# An antibody Fv against Sulfolobaceae ubiquitin

The starting design is an antibody Fv that takes no reliable position on its target, ubiquitin from Sulfolobaceae. Every statement about binding here comes from a prediction, and the structures too are computed rather than measured.

Target: MVKIVFEGPLSRQYGKSVEIYENSFYSIKAKLKDLGILNEKDEVKPGYIVLVGDKDIRLFTDDERVLFNNEIRVIPINHGG

Starting design: VH: EVKLEESGGGLVQPGGSMKLSCATSGFIFNDNDMDWVRQSPEKGLEWVAEIDTKEKNYATYYAESVKGRFTISRDDSKRRVYLQMNTLRAEDTGIYYCTGISNEIHQLAYWGQGTLVTVSA VL: DVVMTQTPLSLPVSLGNQASISCRSSQSLLNSLGDNLLHWYLQKPGQSPKLLIYKASNRLSGVPDRFSGSGSGTDFTLKISRVEAEDLGVYFCSQSNGFELTFGSGTKLEIK

Folding the sequences together gives this model.
């Protein structure tokens, strides 16, 4: 089980966090896409940073061991809106 | 009963500094993100800043109009929120409200009565 | 930033009559969860704003059922079915879909 934490202004939309039962990038990306944070190509949309622990999710392609010890954090960025 | 009580407002010259404080009670402070919102006749209601909980590493977010000049902070042991305002301008004049996001509805549901900040030569 | 436009700016009404306040946003407030992140506040004279309705149509506990919110996307309405003297003050809409919370300029409800 992995936790997705929504920081700052995003908690107004999604609440503080959501839990994903399956520890997989597929399940995490499916949820983030459902929330509108990723596009159809699994790319993070403008206005968001998605971290696994303290590192950008784009640095992790297939090593799901990192998911056992880390939360996913979705951080809003103000890029003019 | 949720209570938010601001203090520290007053008269200050342009370029000066002031620190606002907000005492809170009646909710689990450590679980709530906290905000400042200000109100002036010229600009109406404006969101100023937010500070998140310890779980979110006390992350801070600012309106563009105050970024670099204002610092929001919190003291969880005292259940207080602060707003340090530096390099104050006439357009910063207004009533400053301490506000909190309700965990049930995730919107600004808790508001204090406000403290007046007047920036005038 | 998301610009919030309220009409009218002043709304005189006789007690017992209906009042209707419009709020428009420069961008859609409908998020991917199907929520409209539009909220209504009342500021009575000498008081801070108080949340009345969240997510377009949900009344906060303790708000009388004569208050109703409707709308979606960019166009929203607050209705008061039978205005009472205690309803007077300035009504604000706000949005929480953007990075910065933004507010309308307010509608002053005045009793004739």
């Amino acid at each position: 089980m992995v936790k997705i934490v929504f920081e700052g202004p995003l908690s107004r939309q999604y609440g503080k966090s959501v839990e994903i039962y399956e520890n997989s990038f597929y399940s995490i990306k499916a949820k983030l896409k459902d929330l509108g944070i990723l596009n159809e190509k699994d790319e993070v949309k403008p206005g968001y940073i998605v971290l696994v622990g303290d590192k950008d999710i784009r640095l992790f392609t297939d090593d799901e061991r990192v998911l056992f010890n880390n939360e996913i954090r979705v951080i809003p960025i103000n890029h003019g809106g | 009963e949720v209570k938010l009580e601001e203090s520290g407002g007053g008269l200050v010259q342009p370029g000066g500094s002031m620190k606002l404080s907000c005492a809170t009670s009646g909710f689990i402070f450590n679980d709530n993100d906290m905000d400042w919102v200000r109100q002036s006749p010229e600009k109406g209601l404006e969101w100023v800043a937010e500070i998140d909980t310890k779980e979110k590493n006390y992350a801070t977010y600012y309106a563009e109009s105050v970024k670099g000049r204002f610092t929001i902070s919190r003291d969880d042991s005292k259940r207080r929120v602060y707003l340090q305002m530096n390099t104050l301008r006439a357009e910063d004049t207004g009533i400053y409200y301490c506000t909190g996001i309700s965990n049930e509805i995730h919107q600004l549901a808790y508001w204090g009565q406000g403290t007046l900040v007047t920036v005038s030569a | 930033d998301v610009v919030m436009t309220q009409t009218p700016l002043s709304l005189p009404v006789s007690l017992g009559n209906q009042a209707s306040i419009s709020c428009r946003s420069s961008q859609s407030l409908l998020n991917s969860l199907g929520d409209n992140l539009l909220h209504w506040y009342l500021q009575k004279p000498g008081q801070s704003p108080k949340l009345l309705i969240y997510k377009a149509s949900n009344r906060l506990s303790g708000v009388p059922d004569r208050f109703s919110g409707s709308g979606s996307g960019t166009d929203f309405t607050l209705k008061i079915s039978r205005v009472e003297a205690e309803d007077l003050g300035v009504y604000f809409c706000s949005q929480s879909n953007g990075f910065e919370l933004t507010f309308g300029s307010g509608t002053k409800l005045e009793i004739k």

Binder residues carry H: for the heavy chain or L: for the light chain, and target residues have no prefix. Numbering runs sequentially along each chain.

## CDR-H2 and the light-chain loops

Round 1 makes H:D52L in CDR-H2, replacing an aspartate whose partners are unknown. The variant is predicted to be a weaker binder than the start. Its placement is also uncertain, so no contact explains the loss.

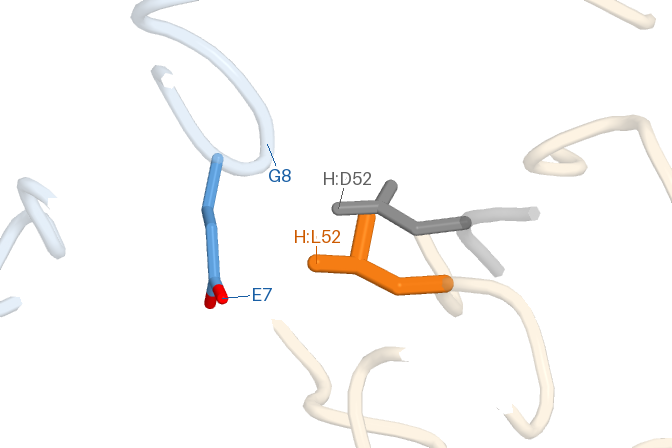
H:D52L near target E7 and G8, with the old side chain gray, the new one orange and target residues blue. The close-ups each come from a single predicted structure, whose polar contacts are dashed; a bond that most other predictions lack is treated as absent in the text.

Round 2 trims a CDR-L2 leucine with L:L60A, which appears to leave modeled binding unaffected. The start remains the current lead.

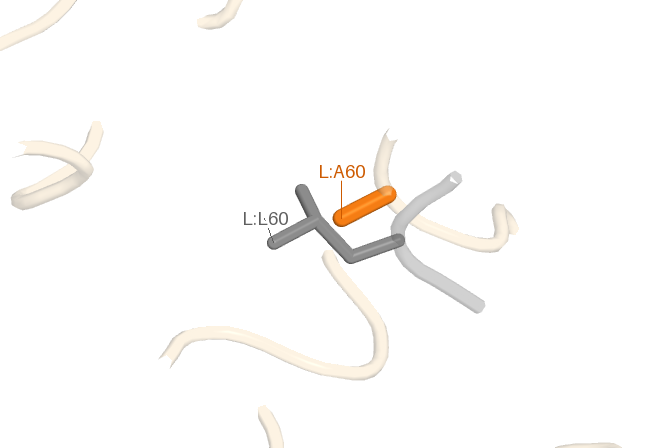
L:L60A, with no target residue close enough to draw.

Round 3 pairs L:L33I with L:L37K in CDR-L1, reshaping one leucine and exchanging another for a positive charge. Predicted affinity sinks below that of the current lead. Either mutation could be responsible.

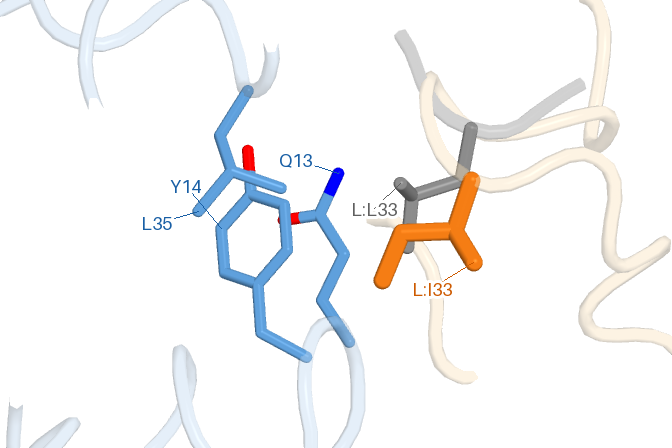
L:L33I with target Q13, Y14 and L35.

Round 4 tries L:L33H alone, putting a polar ring in place of leucine. The prediction flags an affinity loss. This position may prefer a nonpolar side chain, though there is no dependable structure to show why.

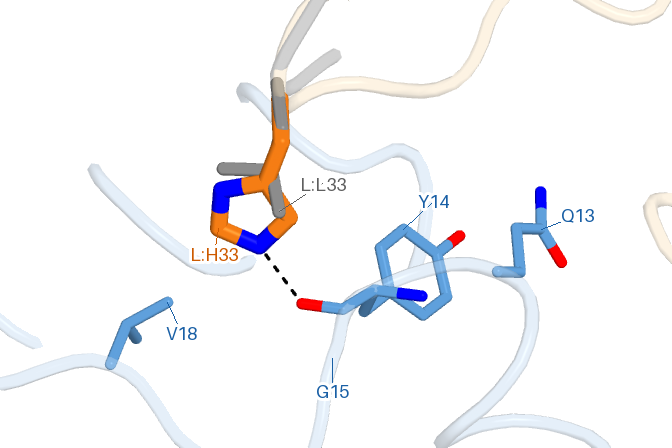
L:L33H with target Q13, Y14, G15 and V18, the old binder laid onto the new pose.

Round 5 makes L:S96I in CDR-L3, trading a small hydroxyl-bearing residue for a branched hydrocarbon. The computed verdict is that it destabilizes binding. Added bulk or the missing hydroxyl could matter, but the pose is unresolved.

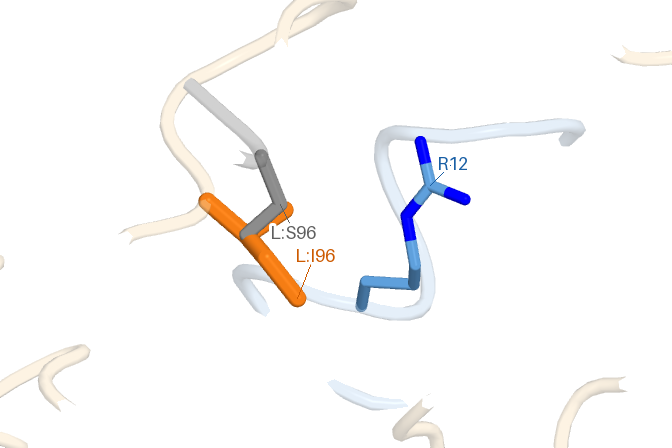
L:S96I with target R12.

Round 6 makes L:L101Q in the same loop, replacing a leucine with no assignable contacts. Built from the start, this variant is predicted to be the stronger binder and becomes the current lead. The Fv now has a credible pose, in which L:Q101 hydrogen-bonds to target R12. The amide probably helps by offering arginine an acceptor, which leucine cannot do.

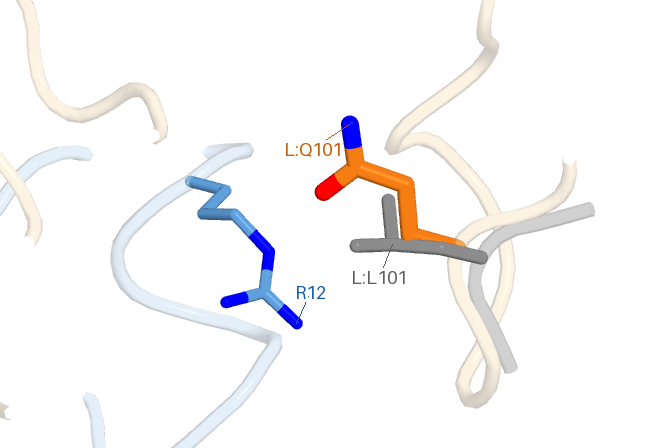
L:L101Q with target R12.

## CDR-H3 and CDR-L1 along target S11 to K16

Round 7 combines H:H106Y and L:L37V. Beforehand, the histidine rests on target G15 and the leucine against Q13. The pair appears to enhance modeled binding greatly, and both mutations join the current lead.

H:Y106 spreads across S11, G15 and K16, while L:V37 only grazes R12 and Q13. Nearby, L:N31 gains contact with Y14, L:S32 with D34 and L:L33 with V18. The heavy chain loses hydrogen bonds from H:D31 to K16 and from H:K56 to F6, but H:E55 also escapes the like charge of E71. Plausibly the larger ring covers more surface while the shorter valine lets CDR-L1 settle, though neither mutation can be credited alone.

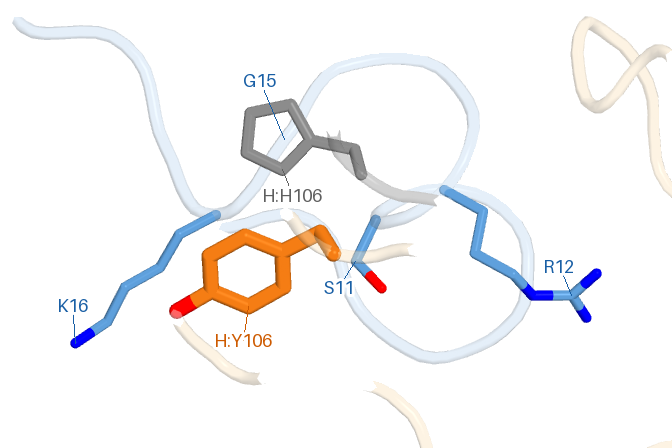
H:H106Y with target S11, R12, G15 and K16.

Round 8 makes L:L33F, where leucine nestles among target Y14, V18 and L35. Predicted affinity falls far below that of the current lead. Phenylalanine keeps Y14 and L35 but exchanges V18 for K31, and H:Y106 loses S11. Taken with the histidine result, this suggests that the patch suits leucine's shape better than a flat ring, even a hydrophobic one.

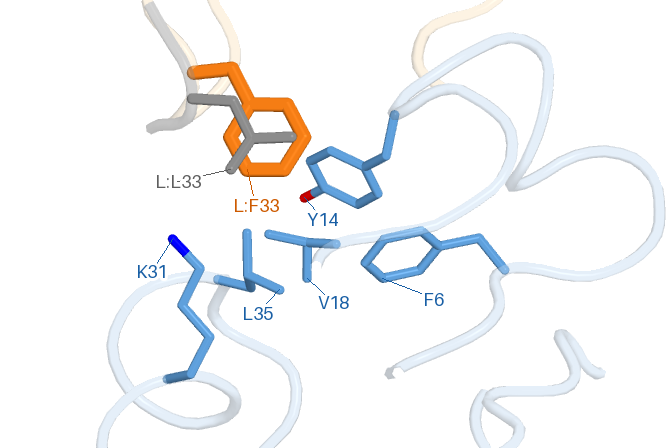
L:L33F with target F6, Y14, V18, K31 and L35.

Round 9 combines H:I101L and H:Y106Q. The isoleucine lies against target R12, and the tyrosine covers S11, G15 and K16. The prediction signals little change in affinity, so neither is kept. Both new residues preserve that packing, and H:Q106 adds a hydrogen bond to S11. An aromatic ring may therefore be dispensable here, although the two mutations could be offsetting each other.

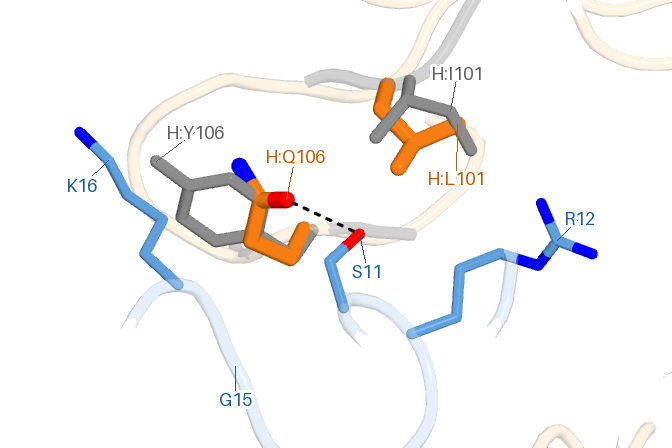
H:Y106Q and H:I101L with target S11, R12, G15 and K16.

Round 10 makes L:V37D at the valine that skims target R12 and Q13. It is computed to be strongly destabilizing for binding. Aspartate stays just as peripheral and forms no salt bridge with R12. L:N31 loses its hold on Q13 and Y14, and H:Y106 leaves S11. New hydrogen bonds from H:Y61 to E7 and from L:S32 to the L35 backbone do not compensate. An unpaired charge probably unsettles the loop, so a nearby arginine is not reason enough to add an acid.

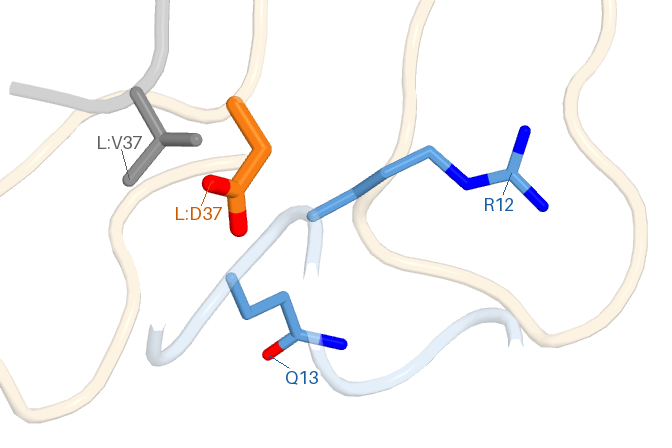
L:V37D with target R12 and Q13.

## Polar contacts at target R12 and Q13

Round 11 makes L:S96N. The serine sits against target R12 and hydrogen-bonds to its backbone. The variant is expected to bind more weakly than the current lead. Asparagine still touches R12 but loses the bond. Since isoleucine also fared worse here, the site seems to favor a short side chain with a well-placed hydroxyl.

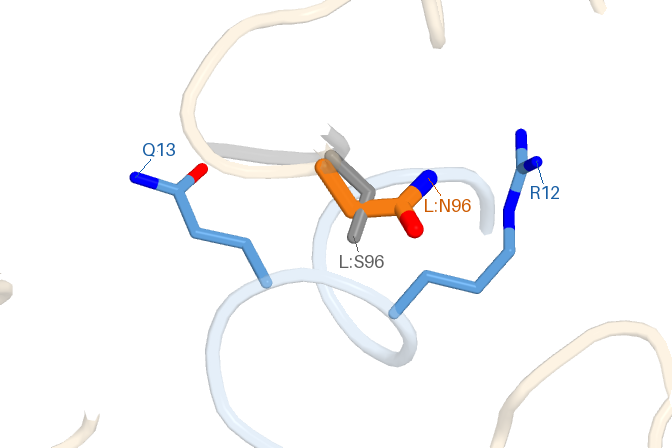
L:S96N with target R12 and Q13.

Round 12 pairs H:D35A with L:N31G. The aspartate forms a salt bridge with target R12, while the asparagine hydrogen-bonds to the Q13 backbone and leans on Y14. Together the mutations appear to impair modeled binding.

Alanine makes no lasting contact, and glycine merely brushes Q13. L:S32 shifts from D34 toward Q13 and L35, H:E50 leaves G8, and H:D52 comes near the like-charged E7. Stripping away polar anchors is the likely cost, but how it divides between the mutations is unknown.

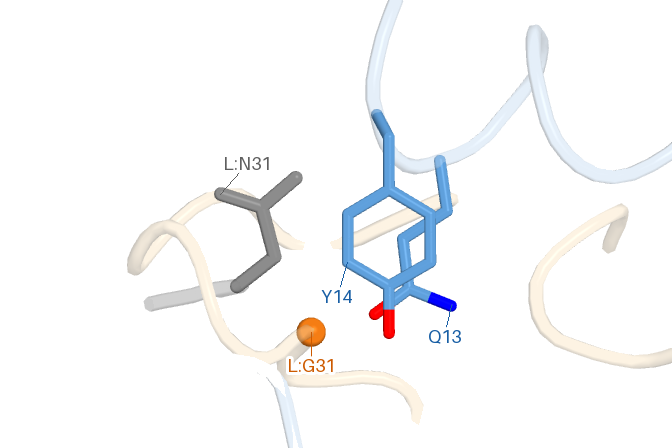
L:N31G with target Q13 and Y14.

## Around target G8, R12 and Q13

Round 13 returns to H:D52L, now in a design where the aspartate hydrogen-bonds to the backbone of target G8. Predicted affinity rises above that of the current lead, and the mutation is carried forward. Leucine lies against G8, and H:Y61 gains a hydrogen bond to the P76 backbone. H:E50 and H:Y61 lose contact with G8, and the salt bridge from H:D35 to R12 disappears.

Glycine leaves its backbone open to close packing, and removing an acid near E7 may also help. Yet the same mutation lowered predicted binding in round 1, so its benefit probably depends on the pose established by the intervening changes.

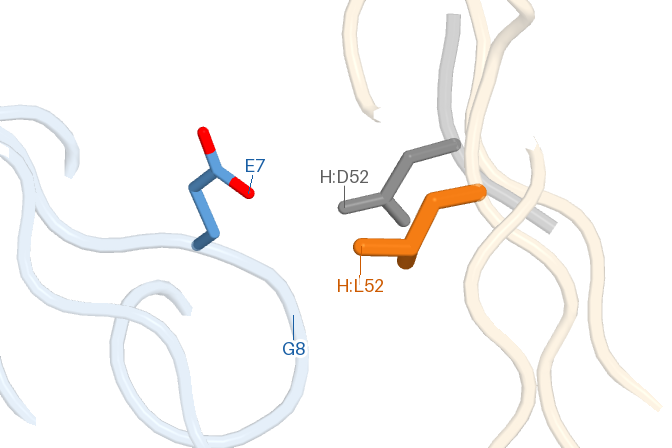
H:D52L with target E7 and G8.

Round 14 makes H:I101V, shortening the side chain that flanks target R12. The prediction indicates essentially unchanged affinity, and isoleucine stays. Valine still reaches R12, which may be all this position requires. The H:D35 salt bridge and the contact between H:E50 and G8 both return without a clear benefit.

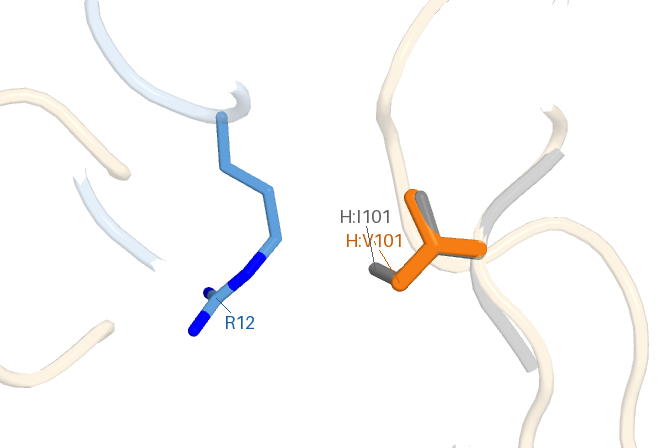
H:I101V with target R12.

Round 15 makes L:G98S at a glycine in only glancing contact with target Q13. The computed verdict is neutral for binding, and the current lead stands. Serine finds no steady partner on the target, so this position probably contributes little directly.

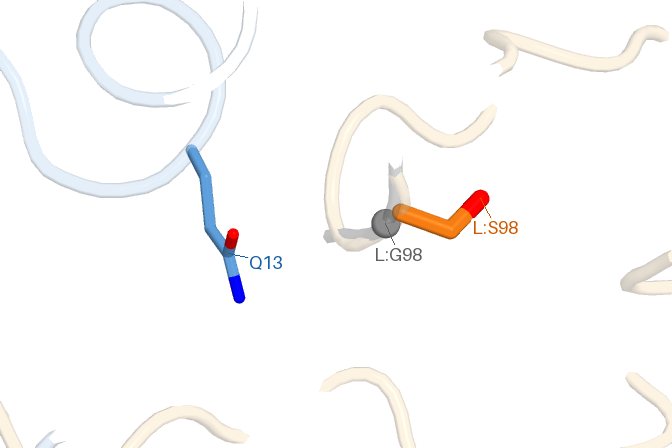
L:G98S with target Q13.

## The whole interface

The best design comes from round 13 and carries H:D52L, H:H106Y, L:L37V and L:L101Q. It has a confidently modeled interface and is predicted to bind far better than the start.

Final design: VH: EVKLEESGGGLVQPGGSMKLSCATSGFIFNDNDMDWVRQSPEKGLEWVAEILTKEKNYATYYAESVKGRFTISRDDSKRRVYLQMNTLRAEDTGIYYCTGISNEIYQLAYWGQGTLVTVSA VL: DVVMTQTPLSLPVSLGNQASISCRSSQSLLNSLGDNVLHWYLQKPGQSPKLLIYKASNRLSGVPDRFSGSGSGTDFTLKISRVEAEDLGVYFCSQSNGFEQTFGSGTKLEIK

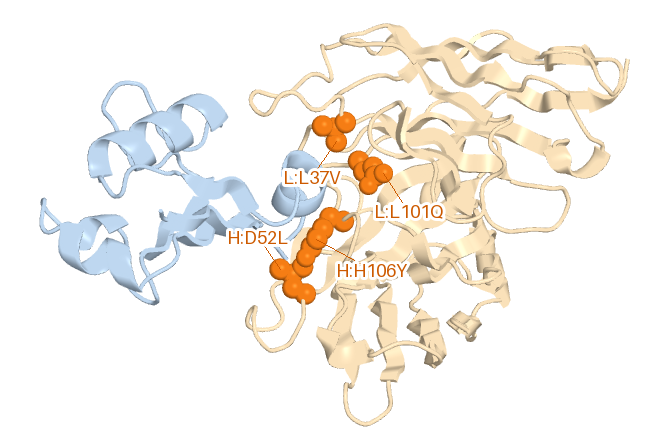
The final complex, with the target pale blue, the binder pale orange and side chains that differ from the start as orange spheres.

The predictions favor a binder that surrounds target R12. An acid at H:E50 supplies a salt bridge, an amide at L:Q101 supplies a hydrogen bond, and L:S96 and H:Q107 bond to the arginine's backbone. An aliphatic residue at H:I101 packs alongside, with some freedom of shape.

Around that center, they favor leucine at L:L33 for the Y14, V18 and L35 patch, an amide at L:N31 for the Q13 backbone, and a small, uncharged residue at L:V37. H:Y106 appears to need enough reach to span S11 and K16. Once the pose is established, nonpolar H:L52 suits G8. H:Y61, H:Y62 and L:F99 extend the interface around P9 and N78, though no round tests them.

The predictions disfavor rings at L:L33, a charge at L:V37, larger residues at L:S96, and removing the H:D35 and L:N31 side chains together.